How does a small helical protein grip a surface where oily and charged groups lie side by side? That is the problem posed by a DUF3168 domain-containing protein from Streptosporangiaceae, whose strands and loops mix aromatic rings with acids, arginines and glutamines. Burying a ring is usually favorable, but a polar group stripped of water needs a new partner.

The target sequence: MTPLPSRPLVDALLASWRAAVPDTLKIHDAQASPDAEPPYAVAYFDTGMKSGFHRDLTNDGPNELRYQITSVGATRDQAAWVADKMAAAVLGTVATVSGRRVWPAIEEGSQPVRREDDGTALFFATAQYLTRSDPT

The starting design, a 79-residue minibinder: SERRRLFRVYQRMSFRQLRAFRRFMRRNDPELYRAVMELGGPIPQLEFFLFLAIINPDSDSEFLRSLYAAFARFVRENQ

Modelled complex:
């Protein structure tokens, strides 16, 4: 099977989620700036990460895209609010990508709100998802 | 099964416990530790790498296989 590029799907997912959440909830790809203010979410996509020391990190097929949503708040309640909005956006929308059938996302794991206690005093919740697609 | 047990442990880990696992890697497999830190330092990113390792313990990725093995050892030695 010829691999499908991940980037169009990543871009489409981000666009779909950004349209589905309040404007005040920013969604960052890979990292937030050092001065980002909660509430926000960070999406980290497994697109075949490479390390100079390891060369090949993951090898899920290009038709299976896994990612994590990290939901961030200044308080436990705000982080929970972000997590609820992101879960609704991820599970409740289906991205459109030219030439692909994209399936509804599946939640594969989730972790409760936890405090980051190494100086930032932020609260984090994480969840892991899978989006499948095929060529049409 | 070992994978299911490890996943249940993983699902309940605090950030303090994830930092303890990172310190365990630094002491017991410095090459793996360096790889984790090169790919991303924040604890939620280590959490994601660990998720990927547990869902596919027979991955072709040496990094993910090493991470799974390190985590299995960590769980054994700490419970």
């Amino acid at each position: 099977m010829t691999p499908l590029p991940s980037r169009p799907l990543v871009d489409a997912l981000l666009a779909s989620w950004r349209a589905a959440v309040p404007d005040t909830l920013k969604i960052h790809d890979a990292q937030a700036s050092p001065d980002a203010e909660p509430p926000y979410a960070v999406a980290y996509f497994d697109t075949g990460m490479k390390s100079g020391f390891h060369r090949d990190l993951t090898n899920d097929g290009p038709n299976e895209l896994r990612y994590q949503i990290t939901s961030v708040g200044a308080t436990r309640d705000q982080a929970a609010w972000v997590a609820d909005k992101m879960a609704a956006a991820v599970l409740g929308t289906v991205a459109t990508v030219s030439g692909r059938r994209v399936w509804p996302a599946i939640e594969e794991g989730s972790q409760p709100v936890r405090r980051e206690d190494d100086g930032t005093a932020l609260f984090f919740a994480t969840a892991q998802y899978l989006t499948r697609s095929d060529p049409t | 099964s070992e994978r299911r047990r490890l996943f249940r442990v993983y699902q309940r880990m605090s950030f303090r416990q994830l930092r303890a696992f990172r310190r365990f890697m630094r002491r017991n497999d410095p090459e793996l530790y360096r790889a984790v830190m090169e790919l991303g330092g924040p604890i939620p990113q280590l959490e994601f790498f660990l998720f990927l390792a547990i869902i596919n313990p027979d991955s072709d990725s040496e990094f993910l296989r090493s991470l799974y093995a390190a985590f299995a050892r960590f769980v054994r030695e700490n419970q």

All structures and changes in binding here are computed, not measured. Each variant is made from the running best, and its replacements carry forward only if it takes over that role.

What does E31->R/S61->D do? It is predicted to improve binding and becomes the running best. In helix 3, E31 has no stable partner, whereas R31 lies against target F53. Loop residue S61 hydrogen-bonds to the backbone of target D56 and L57, while D61 instead forms a salt bridge with target R55. Either replacement could be responsible.

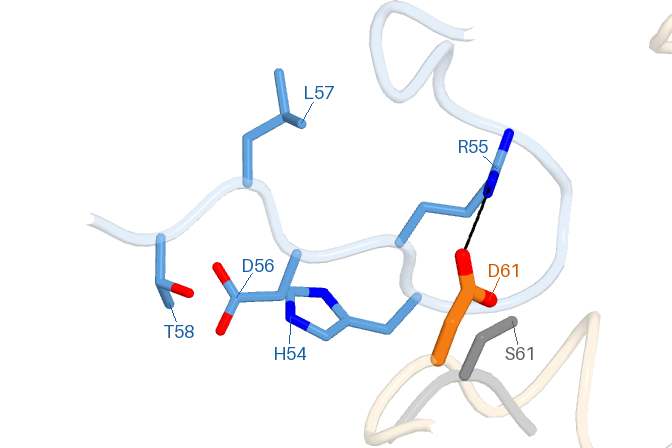
S61->D near target H54, R55, D56 and L57, with the old side chain gray, the new one orange and target residues blue. In every panel, a dashed line is a polar contact in that particular model; the text follows the consensus of the predictions, so the two can differ.

How does L64->Y fare in helix 5? Predicted binding is reduced. The leucine grazes target R55 and the tyrosine grazes target D46, which explains little. The cost may lie elsewhere, as binder E38 and Q45 lose hydrogen bonds to the target backbone.

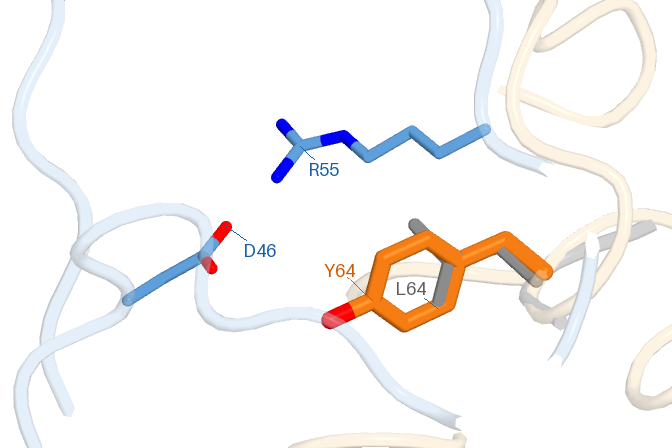
L64->Y with target D46 and R55.

What about a larger ring in helix 4, F51->W? The calculation strongly disfavors it. Both rings rest against target E108 and Q128, but binder M13 loses its backbone hydrogen bond to target R114, and other contacts rearrange. The bulkier indole may disturb the surrounding fit.

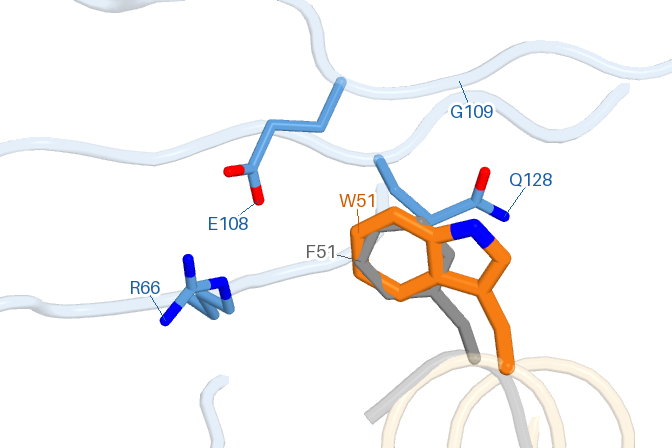
F51->W with target R66, E108 and Q128.

Does P44->S, also in helix 4, make a difference? Predicted binding is essentially unchanged. Serine keeps the backbone hydrogen bond to target Q68 and the contact with target T70. It trades proline's contact with target F124 for a hydrogen bond to target Y44, apparently an even exchange.

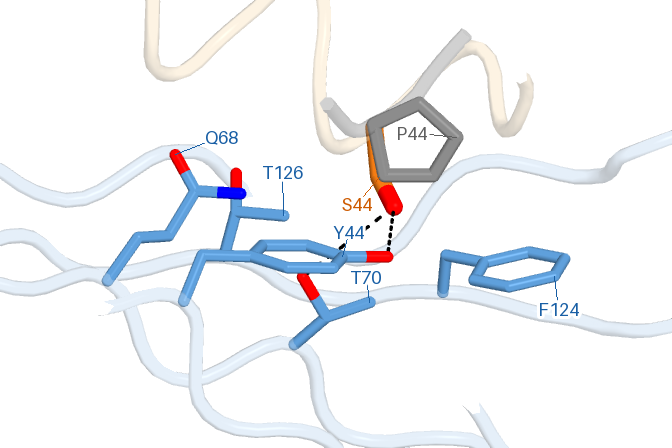
P44->S with target Y44, Q68, T70 and F124.

What happens with the shorter side chain of L64->A? The variant is less likely to bind, by the model. Leucine's light touch on target R55 disappears, as does the salt bridge from binder D61 to that arginine. Leucine may help position the neighboring binder loop.

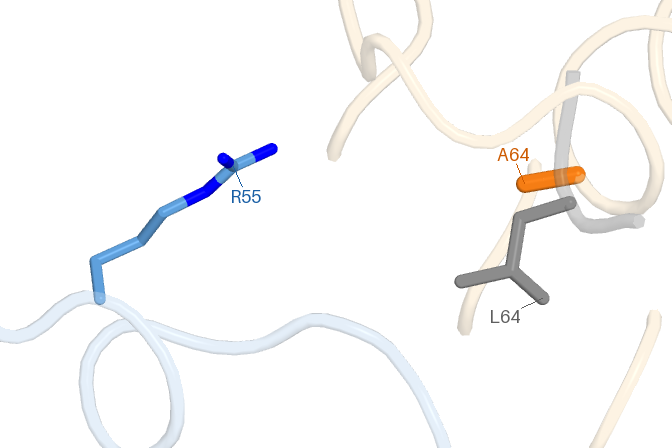
L64->A with target R55.

And next door, F63->N? Predicted affinity stays about level. Phenylalanine meets target F53 and R55, while asparagine retains only F53. Binder V36, F49 and L64 take over from R31, L32 and A35 around that target ring, which may compensate.

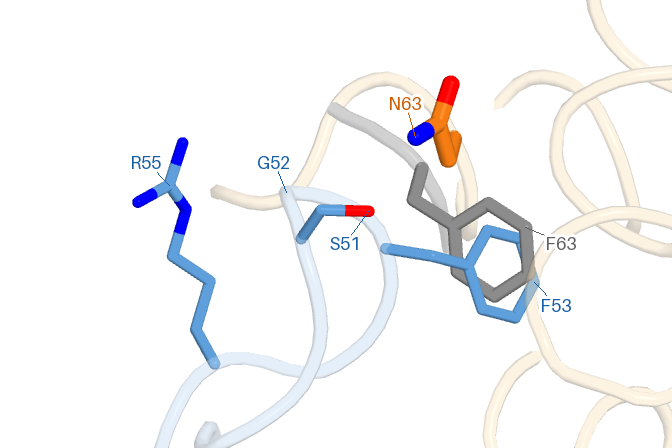
F63->N with target F53 and R55.

What comes of removing a hydroxyl in helix 1 with Y10->F? Predicted binding is improved, making this the running best. Tyrosine only brushes target Q111 and Q128, whereas phenylalanine settles against Q111. Without a hydroxyl to keep hydrated, the ring may sit there more easily.

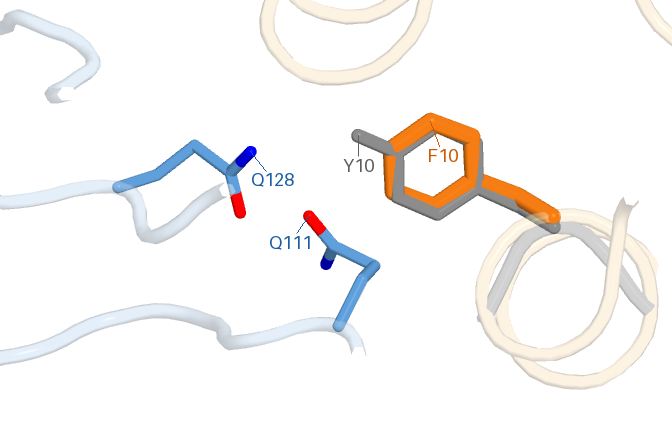
Y10->F with target Q111 and Q128.

How does the pair R31->D/F51->W behave? Predicted affinity is much lower. Aspartate gives up arginine's now faint contact with target F53, while tryptophan adds target R66 to the existing E108 and Q128 contacts. Given its earlier result alone, tryptophan is the likelier cause, though aspartate may contribute.

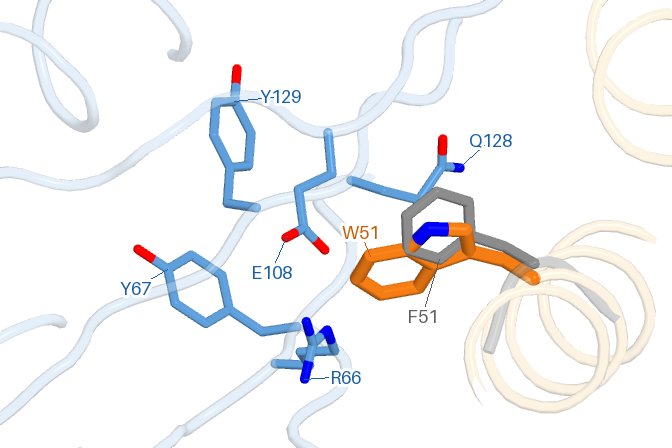
F51->W with target R66, E108 and Q128.

What if helix 3 becomes more polar through L39->Q? The calculation is indifferent. Leucine leans on target M49 and S51, and glutamine finds no lasting partner, so those contacts seem dispensable here.

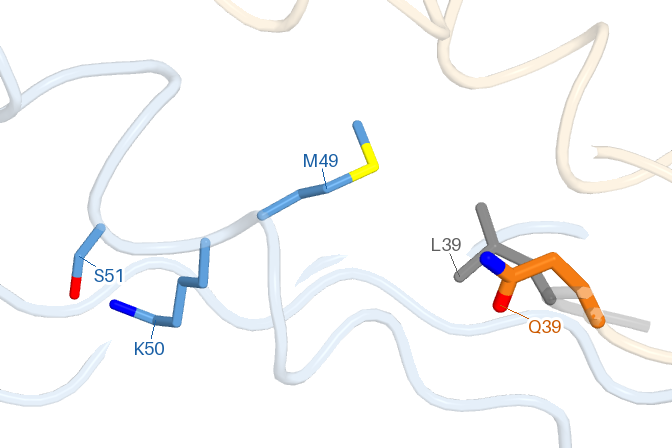
L39->Q with target M49, K50 and S51.

What does L64->Y do now that the binder carries F10? This time predicted binding is about the same. Tyrosine lies against target R55, which leucine only skims. The earlier penalty therefore seems to depend on the surrounding design.

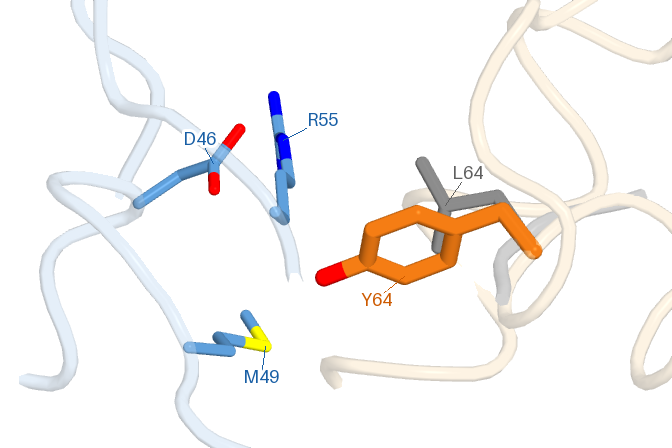
L64->Y with target D46, M49 and R55.

How does removing a charge from helix 2 with R19->Y play out? Predicted affinity hardly moves. Arginine's salt bridges to target E116 and D117 give way to hydrogen bonds with target E116 and D118. This acidic patch appears to accept a neutral donor as readily as a positive one.

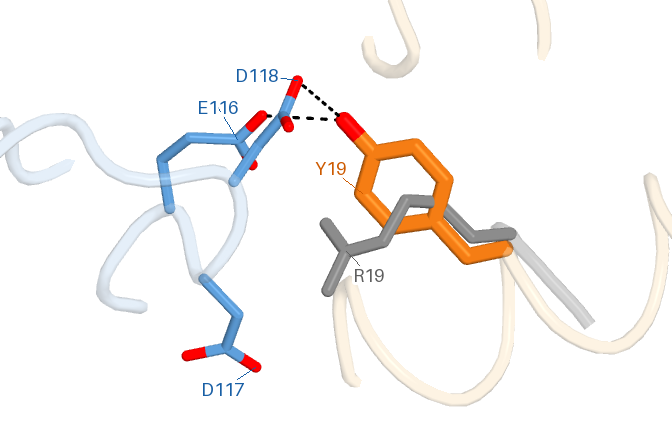
R19->Y with target E116, D117 and D118.

Does R31->N change anything? By the model, the variant is about as likely to bind. Arginine's glancing contact with target F53 goes, and asparagine makes no stable one. This hints that D61 matters more in the first pair.

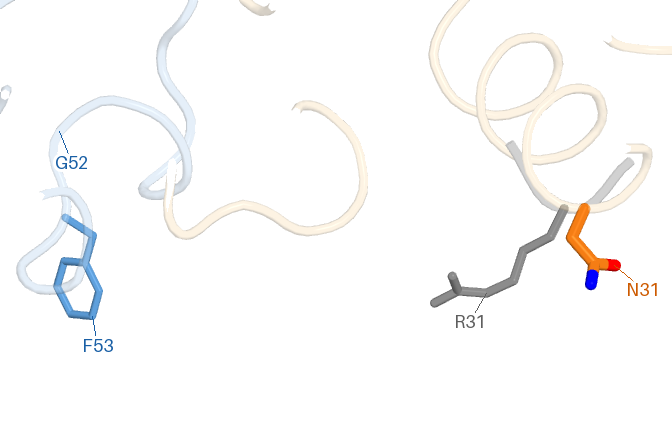
R31->N with target G52 and F53.

What about trading an acid for a hydrocarbon with E38->L? Predicted binding holds steady. Either side chain only just reaches target S51, probably too lightly for its chemistry to count.

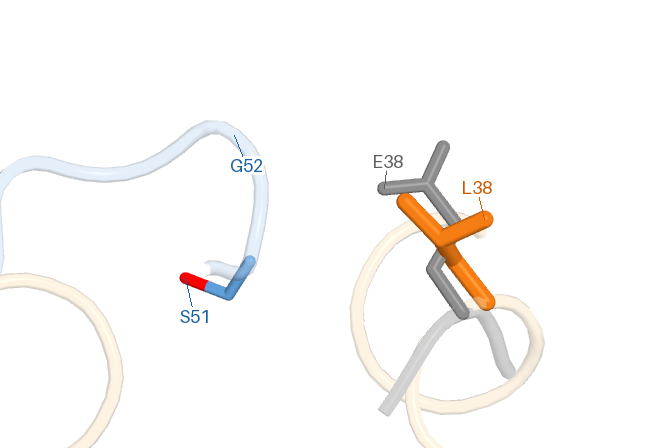
E38->L with target S51 and G52.

What follows from E47->H in helix 4? It is favored by the calculation and becomes the running best. Glutamate forms a salt bridge with target R114 and a hydrogen bond to target T126. Histidine gives up both, but stays against T126 and hydrogen-bonds to target Q68, while binder F48 gains contact with target F45. A polar ring that can stay neutral may be cheaper to bury on these strands than a carboxylate.

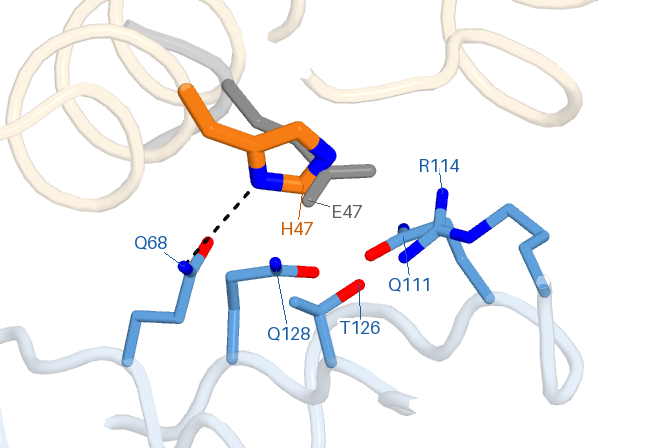
E47->H with target Q68, R114 and T126.

Where does R31->Y/P44->A lead? Predicted binding is effectively unchanged. In the running best, R31 touches target F53 and hydrogen-bonds to the backbone of target G52, and tyrosine does both. Alanine preserves proline's contact with target Y44 and its backbone hydrogen bond to target Q68. Each seems an adequate stand-in.

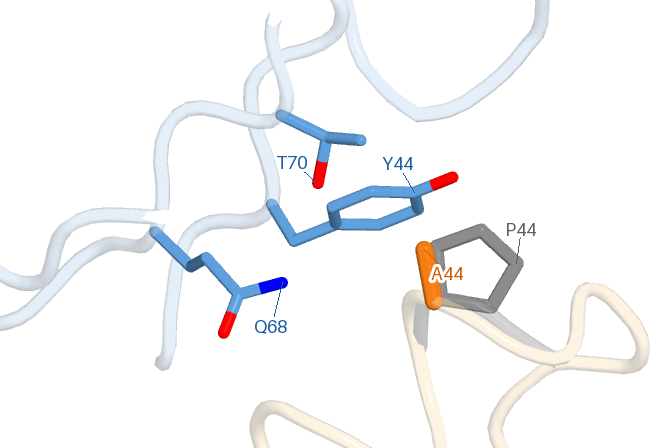
P44->A with target Y44, Q68 and T70.

What is the effect of adding a hydroxyl with F63->Y? It is predicted to impair binding severely. Phenylalanine's contacts with target F53 and R55 vanish, and binder R31 loses its hold on the same loop. The longer, hydroxyl-tipped ring may not fit where phenylalanine does, or where the smaller asparagine sits in an earlier variant.

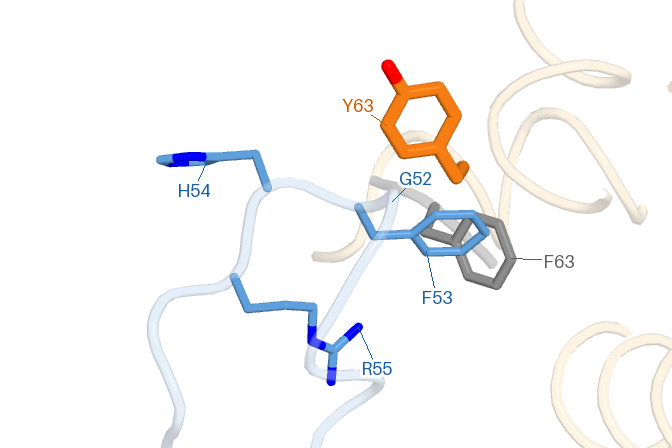
F63->Y with target G52, F53, H54 and R55.

How does F48->L, one nonpolar residue for another, turn out? The variant is far less likely to bind, by the model. From helix 4, phenylalanine spans target Y44, F45, D46, R66, Y67, Q68 and Q128, while leucine reaches only Y67 and Q68. A broad, flat ring seems to cover these strands in a way a branched chain cannot.

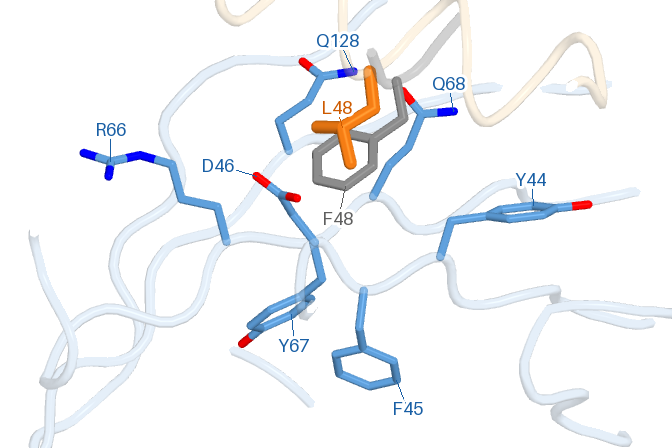
F48->L with target Y44, D46, R66, Y67 and Q68.

And the combination F48->L/F63->I? Predicted binding is sharply reduced. Of the broad patch under F48, leucine keeps only target Y44. Isoleucine loses target F53 and R55, and the binder shifts on the target. Because F48->L is so costly alone, isoleucine's share is unclear.

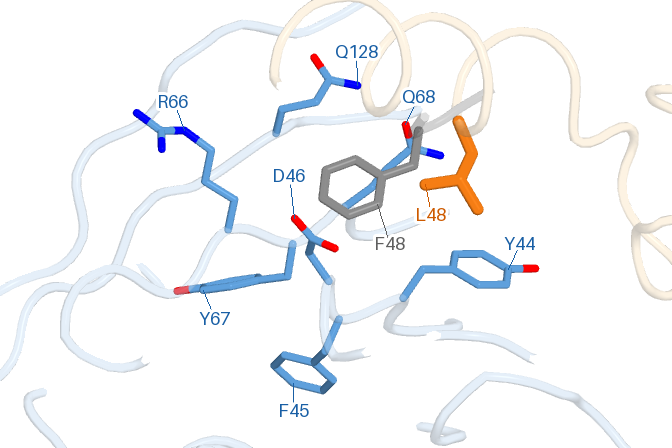
F48->L in the paired variant, with target Y44, Y67 and Q68.

What does P42->S/Q45->K bring? Predicted affinity is far lower. Neither residue at loop position 42 holds the target, and lysine touches target Y44 as glutamine does, so direct contacts do not explain the drop. Binder R31, L39 and F48 each lose an interaction, suggesting a wider disturbance that cannot be assigned to either replacement.

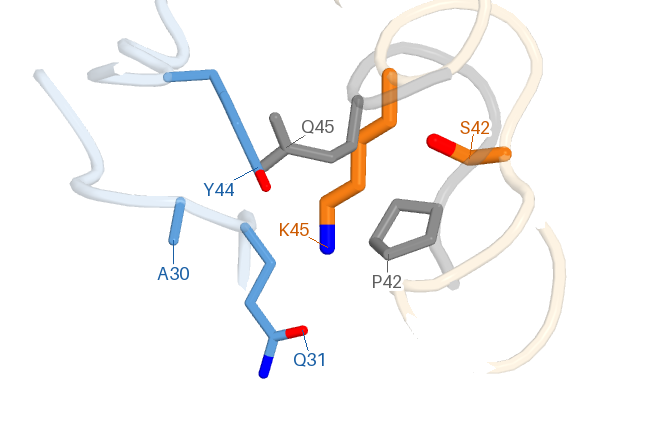
P42->S/Q45->K with target A30, Q31 and Y44.

The best design overall carries Y10->F/E31->R/E47->H/S61->D. Its predicted binding is greatly improved over the start, and its interface is modelled with confidence.

Its sequence: SERRRLFRVFQRMSFRQLRAFRRFMRRNDPRLYRAVMELGGPIPQLHFFLFLAIINPDSDDEFLRSLYAAFARFVRENQ

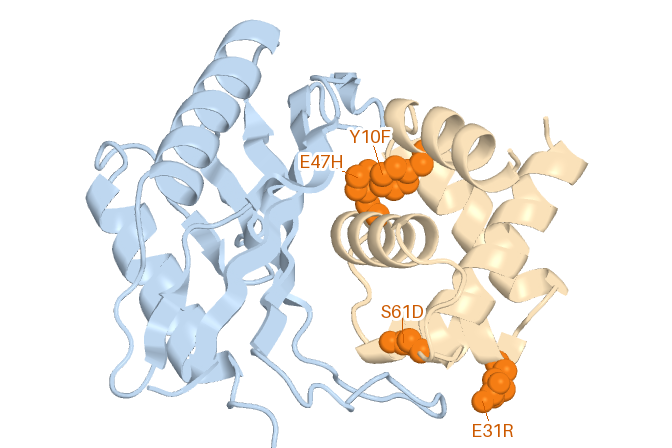
The whole final complex, with the target pale blue, the binder pale orange and side chains that differ from the start as orange spheres.

The predictions favor a binder that lays helix 4 across the target's strands. That helix wants phenylalanine at 48 for broad coverage, phenylalanine at 51 against target E108 and Q128, and histidine over glutamate at 47, beside target Q68. In helix 1, phenylalanine at 10 suits target Q111. At the target's F53 and R55 loop, the favored arrangement has aspartate at binder position 61 for a salt bridge and phenylalanine at 63, although asparagine is tolerated there in an earlier design. Binder positions 19, 31, 38, 39 and 44 allow more variety.

The calculations argue against tryptophan at 51, leucine at 48, tyrosine at 63 and the pair P42->S/Q45->K. Leucine is the safer choice at 64, where alanine is disfavored and tyrosine is neutral at best. Against this target, the exact size and shape of the binder's aromatic rings appear to matter more than simply adding bulk.